Target, the chromosome partitioning protein ParB from Halobacteriovorax sp. JY17: MTYHQKNDKIREISLFMLSKAMGNKKEHTHSIGLNGKKYTWVVKTIWELSKDLEPFDFKVSNFSGFNEDCWFGDRFKPTINKVLEHYQKIQNANFDFPIILGEDGRIMDGIHRICKAHLEGKKTIKAVQFIKDPGPDSIEDL

Starting binder, a 70-residue minibinder: NNILSSSQKRIKQVKKAHKPLKKEYIKLVKEVKKSPKNKKEKEELIKELKELIEEVTKILKELIEEEQRN

Predicted complex (target, then binder):
Amino acid sequence: MTYHQKNDKIREISLFMLSKAMGNKKEHTHSIGLNGKKYTWVVKTIWELSKDLEPFDFKVSNFSGFNEDCWFGDRFKPTINKVLEHYQKIQNANFDFPIILGEDGRIMDGIHRICKAHLEGKKTIKAVQFIKDPGPDSIEDL
Amino acid sequence: NNILSSSQKRIKQVKKAHKPLKKEYIKLVKEVKKSPKNKKEKEELIKELKELIEEVTKILKELIEEEQRN
Repeated sequence: MTYHQKNDKIREISLFMLSKAMGNKKEHTHSIGLNGKKYTWVVKTIWELSKDLEPFDFKVSNFSGFNEDCWFGDRFKPTINKVLEHYQKIQNANFDFPIILGEDGRIMDGIHRICKAHLEGKKTIKAVQFIKDPGPDSIEDL
Repeated sequence: NNILSSSQKRIKQVKKAHKPLKKEYIKLVKEVKKSPKNKKEKEELIKELKELIEEVTKILKELIEEEQRN
């Protein structure tokens, strides 16, 4: 095997592994339904736009969603694997990053951090809140 | 409690793709320094590996930042 053939094989194997690792990656989004439309924000963009907002202490008891279906809806079944995925995200939640609230107080990002704080008995976590929501990344008819 | 999330599994898989590229890059750089044999061919391969390594490094950095913000 020549140096060129050996290098091509190494690159091909690595590209194949990268393709498998990245090919099923889904973008993390936040969506709301309103007046027959679905408004969607890319959470990574929300993180960038929230960087200059002033953090405050959010009371965990103010979160109204513990008895709401915020993860599954009609599109996902609450299978054991889906529940375990959320459990892993709760266990790995990072309090170094404030949760992000929309202008109306809805949680745009950080529900797993809220869940972890609740389970640990924390009364507050750090939050930031948009004064005005950024424009959505997409709008779809429901 | 060391069950890996899908994000953590993805980071691990990208690292597995990254390591052989870096190993081959280092090997070829050392071989060019020791001997002129096949120098032009090896330098072309070094350039191709470096470009791919840099792309994978960027992807890995972005994945790690996303995981940290969970």

The site was largely helical. The binder's two helices lay along the target's N-terminal stretch from Y3 to K25, and its C-terminal end reached target W47, N94 and F97. All structures and binding outcomes here were predicted, with no experimental measurements behind them. Each round made two replacements in the working design, the best binder up to that point.

## Round 1

L21E changed a first-helix leucine resting against target R11 and S14, and N70S shortened the terminal residue, which hydrogen-bonded to the backbone of target K89 and N92. With both made, binding would probably be severely compromised. No reliable pose emerged, possibly because a charge had displaced nonpolar packing.

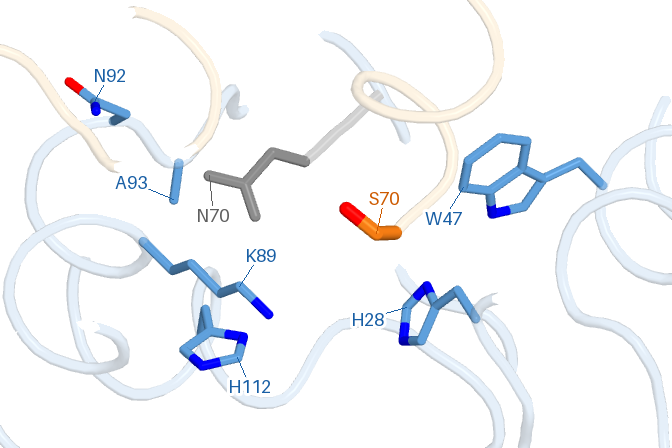
N70S overlaid on the earlier pose near target K89 and N92, with the old side chain gray, the new one orange and target residues blue. Dashes in these pictures mark polar contacts in a single prediction; some don't hold up in repeat predictions, and the text doesn't count them.

## Round 2

K27Y removed a positive charge near target K6, and E31M replaced a glutamate grazing target Y3. The variant was predicted to reduce affinity greatly. It could not be placed with confidence, and the sparse original contacts did not explain why.

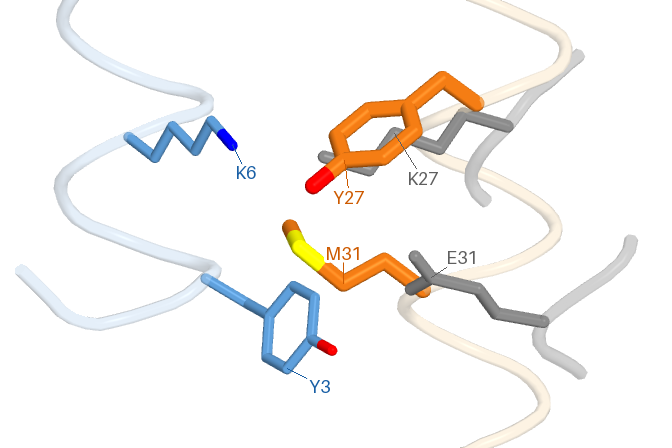
K27Y and E31M overlaid on the earlier pose near target Y3 and K6.

## Round 3

S5Y enlarged a loop serine that brushed target Q88 and N92, while K27E reversed the charge beside target K6. Predicted binding suffered badly. The pose was uncertain despite the seemingly favorable charge reversal; tyrosine may have been too bulky, or K27 may have mattered in another way.

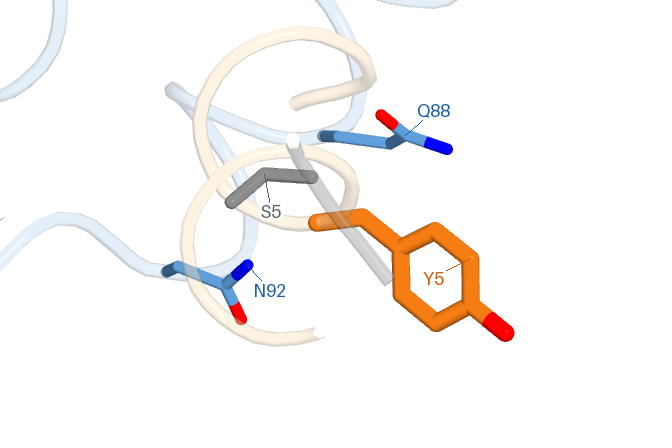
S5Y overlaid on the earlier pose near target Q88 and N92.

## Round 4

A17G and L21I altered neighboring first-helix turns that both touched target S14. Together they would probably weaken binding sharply. No dependable complex was found. Glycine and beta-branched isoleucine both favor helices less than the residues they replaced, which may have unsettled this segment.

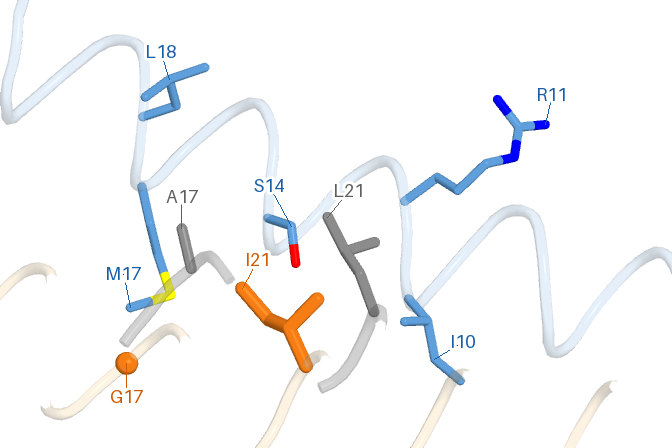
A17G and L21I overlaid on the earlier pose near target R11, S14 and L18.

## Round 5

A17I enlarged the alanine against target S14, and K42L replaced a second-helix lysine lying on target Y3. The pair was predicted to enhance affinity and entered the working design.

I17 reached target M17 and L18 as well as S14, while L42 stayed on Y3. Binder N38 and E41 gained contacts with target Y3 and H4, respectively, although binder V14 lost target L18. Better nonpolar coverage at either position could explain the gain.

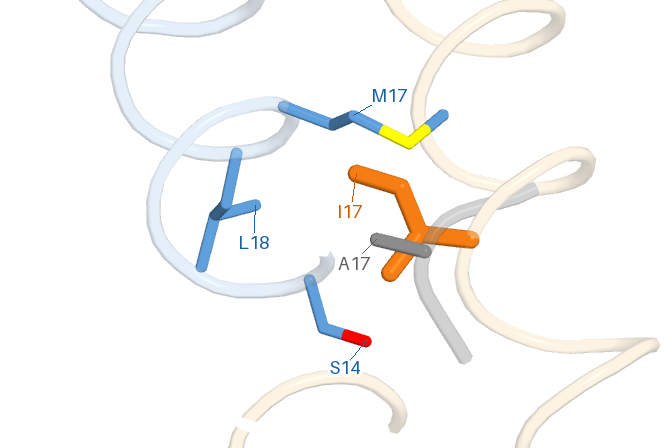
A17I beside target S14, M17 and L18.

## Round 6

I3N changed a loop residue whose backbone hydrogen-bonded to target Q88, and L42Q replaced the leucine on target Y3. Computed binding suffered. N3 only skimmed target L84 and Q88, Q42 made no lasting contact, and binder N38 and E41 also left target Y3. Polar amides apparently served these surfaces less well.

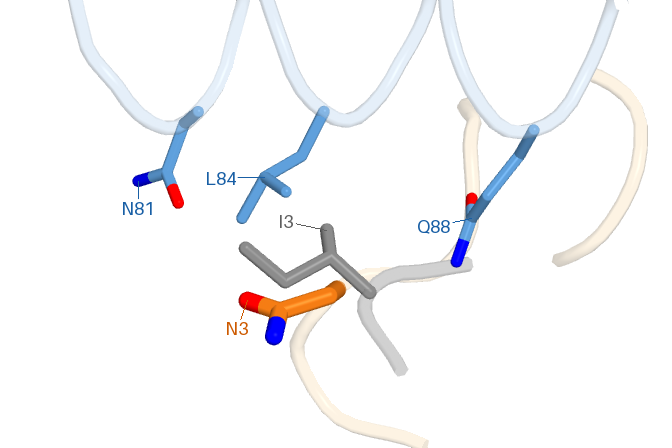
I3N near target N81, L84 and Q88, with the earlier binder overlaid on the new pose.

## Round 7

L21Y put a ring where leucine met target S14, and E24D shortened the glutamate against target I10. Binding would probably be much weaker with these replacements. No trustworthy pose resulted. This was the third setback involving L21, suggesting a need for leucine's shape, though it was never replaced alone.

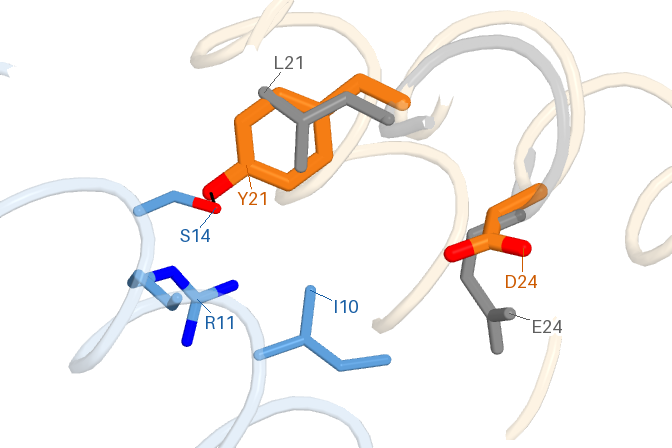
L21Y and E24D near target I10, R11 and S14.

## Round 8

S6L changed a serine with no regular target contact. R69E reversed the charge of an arginine that lay against target W47 and F97 and whose backbone bonded to target R113. The variant was strongly affinity-reducing in the prediction.

L6 still made no stable contact. E69 kept W47 but traded F97 and R113 for target H28 and V43, and neighboring binder residues lost hydrogen bonds. Arginine's long, flat-tipped side chain may have held this end against the aromatic rings.

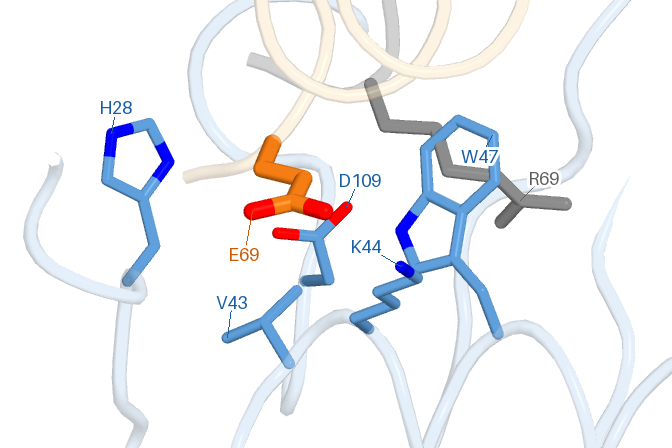
R69E near target H28, V43 and W47, with the earlier binder overlaid on the new pose.

## Round 9

Q8H altered a glutamine grazing target Q88 and N92, while E66A removed a second-helix glutamate that formed a salt bridge with target K25 and touched W47. Modelled binding fell steeply. H8 only brushed N92, and A66 scarcely reached W47. Losing the salt bridge and its accompanying packing was the likeliest cause.

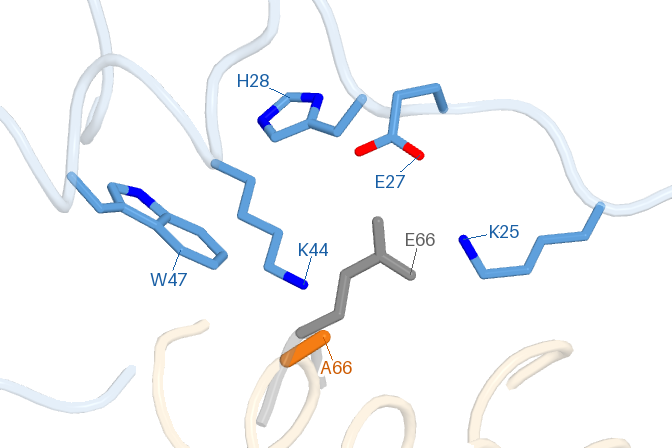
E66A near target K25 and W47.

## Round 10

E67H changed a residue at the edge of target N92, and R69V shortened the arginine on target W47 and F97. These replacements would probably impair binding severely. The complex was left without a credible pose. As in round 8, the loss of arginine's reach was a plausible reason.

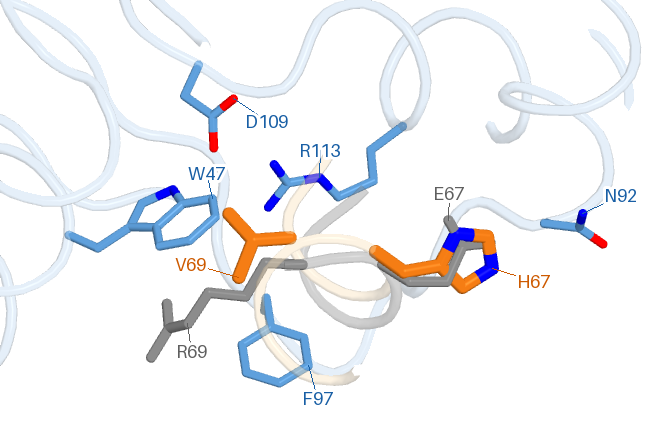
E67H and R69V overlaid on the earlier pose near target W47, N92 and F97.

## Round 11

R10E replaced a first-helix arginine that hydrogen-bonded to target N24 and the backbone of A21, and lay along M22 and K25. I17L reshaped the side chain on target S14, M17 and L18. A large loss of affinity was predicted, with no convincing pose. Glutamate cannot donate arginine's hydrogen bonds, making R10E the stronger suspect.

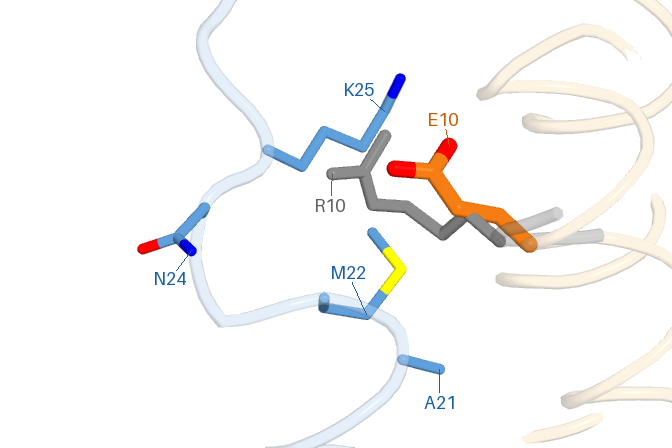
R10E near target A21, M22, N24 and K25.

## Round 12

N38S shortened a loop residue touching target Y3, and Q68Y replaced a glutamine against target F97. Expected binding declined. S38 lost Y3, and Y68 kept a backbone bond to target N94 but left F97. Either loss of packing might have been responsible.

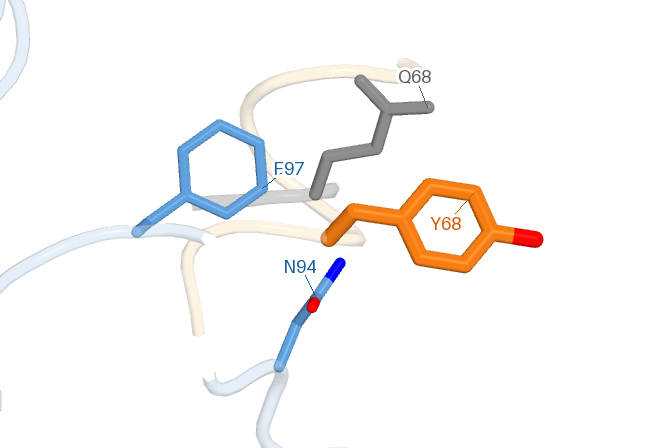
Q68Y beside target N94 and F97.

## Round 13

R10P replaced the arginine bonded to target A21 and N24, and E41Q neutralized a glutamate that touched target Y3 and hydrogen-bonded to H4. Binding would probably be far poorer as a result. P10 retained only target K25, and Q41 touched H4 without the bond. Besides forfeiting hydrogen bonds, proline may have distorted the helix.

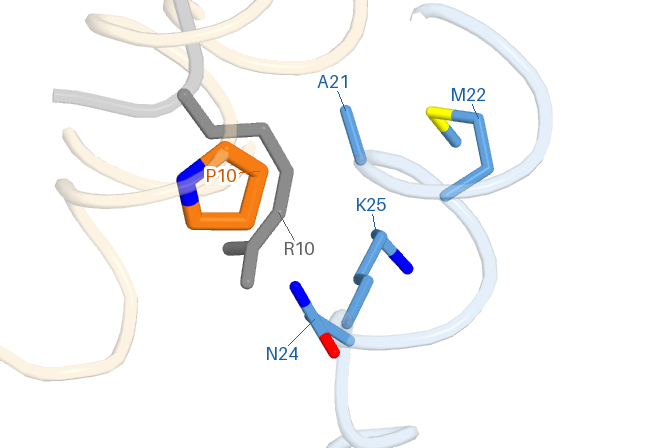
R10P near target A21, M22, N24 and K25.

## Round 14

I3F placed a ring on the loop residue whose backbone bonded to target Q88, and Q8V replaced the glutamine skimming Q88 and N92. The variant was computed to enhance affinity and became the working design.

F3 kept the backbone bond and spread across target L84, E85 and Q88, while V8 settled against Q88. Binder S5 and E67 gained hydrogen bonds to target Q88 and N92, respectively, although the tail lost others. The two nonpolar side chains probably covered this target helix more fully.

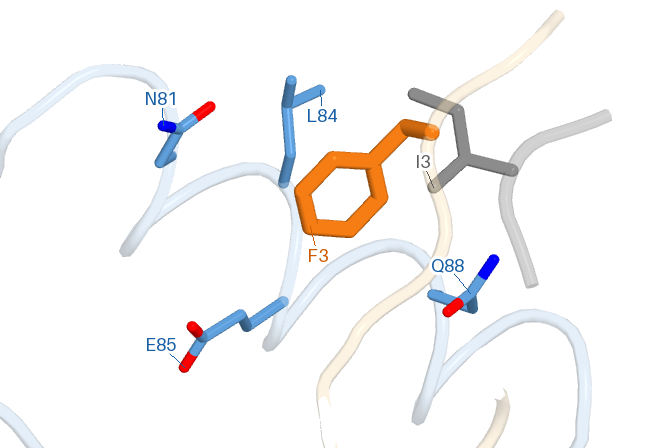
I3F beside target N81, L84, E85 and Q88.

## Round 15

R10Q shortened the arginine bonded to target A21 and N24, and N70S changed the terminal residue, now beside target H28 and H112. Predicted binding weakened. S70 bonded to target K89 and H112, but Q10 held only target K25, and binder F3 lost target E85 and Q88. The loss of R10's hydrogen bonds again offered an explanation.

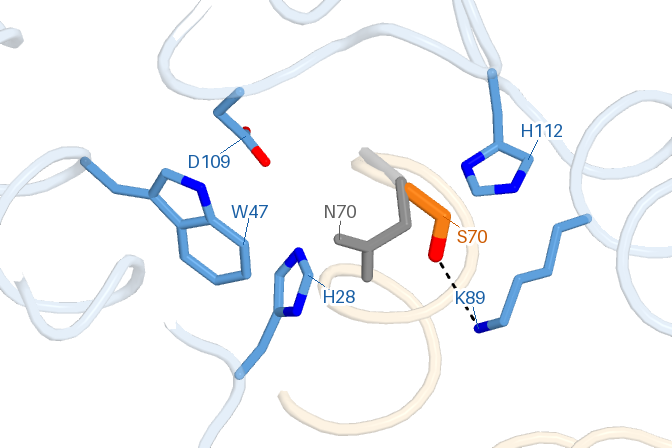
N70S near target H28, K89 and H112.

## Round 16

F3T removed the ring on target L84, E85 and Q88, and E31W replaced a glutamate now hydrogen-bonded to target Y3. With these changes, binding would probably be compromised. T3 had no persistent contact, and W31 touched Y3 without the bond. As in round 6, a small polar residue seemed ill suited to position 3.

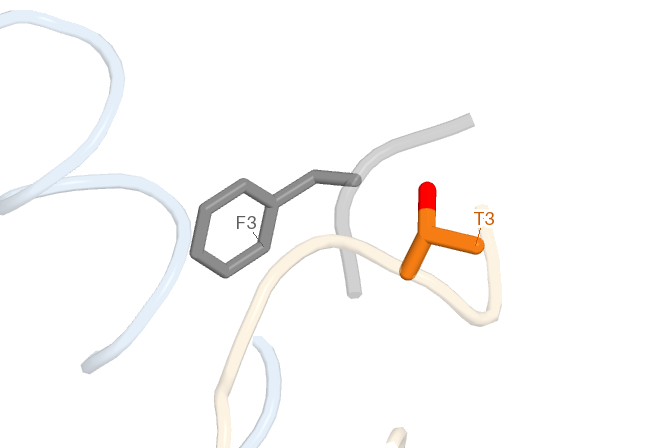
F3T with the earlier binder overlaid on the new pose and no target residue close enough to be drawn.

## Round 17

E24R reversed the charge of the residue on target I10, and N70S again shortened the residue beside target H28 and H112. The pair was affinity-enhancing in the prediction and was carried forward.

R24 kept I10, lay against target K6 despite their like charges, and hydrogen-bonded to target N7. S70 touched target K89 and H112. Arginine's reach may have helped, but neither replacement was tested alone. The result also suggested that N70S's partners had caused the setbacks in rounds 1 and 15.

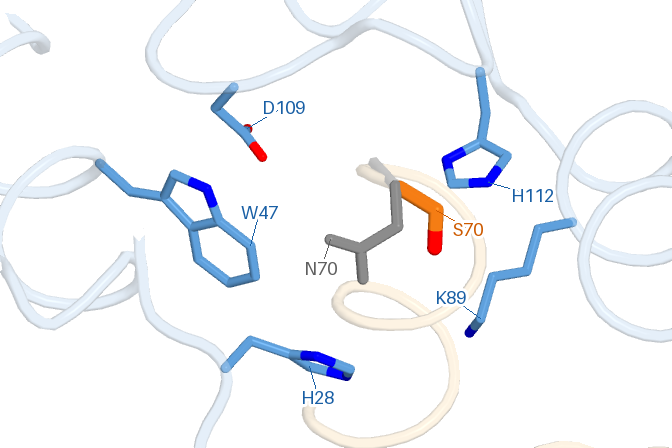
N70S beside target H28, K89 and H112.

## Round 18

L49M changed a second-helix leucine barely reaching target N7, and E62R reversed a glutamate paired with target K44. Computed binding suffered. M49 only grazed target N7 and I10, while R62 lost the salt bridge, probably because it now shared K44's charge.

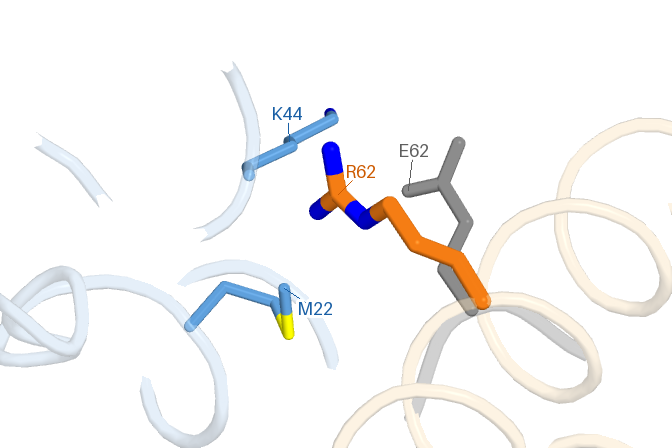
E62R near target M22 and K44.

## What the predictions favored

The best design came from round 17 and carried I3F, Q8V, A17I, E24R, K42L and N70S. It was predicted to bind far better than the starting binder, with a confidently modelled interface.

Final binder: NNFLSSSVKRIKQVKKIHKPLKKRYIKLVKEVKKSPKNKKELEELIKELKELIEEVTKILKELIEEEQRS

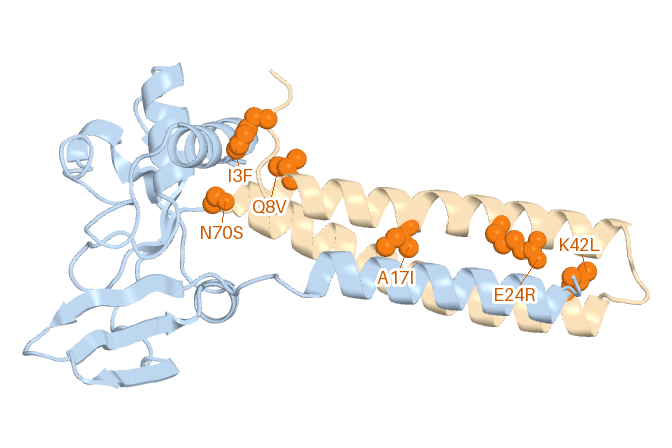
The final complex, with the target pale blue, the binder pale orange and side chains differing from the start shown as orange spheres.

Because replacements came in pairs, preferences at single positions remained inferences. The predictions favored nonpolar side chains against the target's helices: binder F3 and V8 around target L84 to Q88, binder I17 on target S14, M17 and L18, binder L21 on target S14, and binder L42 on target Y3. Binder L45, L52, I59 and L63, never varied, continued this packing along the second helix.

Long charged residues suited the other contacts. Arginine was favored at position 10 for bonds to target A21 and N24, at 69 against target W47 and F97, and more tentatively at 24 for target N7 and I10. Glutamates at 62 and 66 paired with target K44 and K25.

The predictions argued against replacing R10, L21 or R69, breaking those salt bridges, putting small polar residues at position 3, or introducing glycine or proline into the first helix. Removing an apparent charge clash was no guarantee of progress, since both variants that replaced binder K27 beside target K6 fared far worse in the models.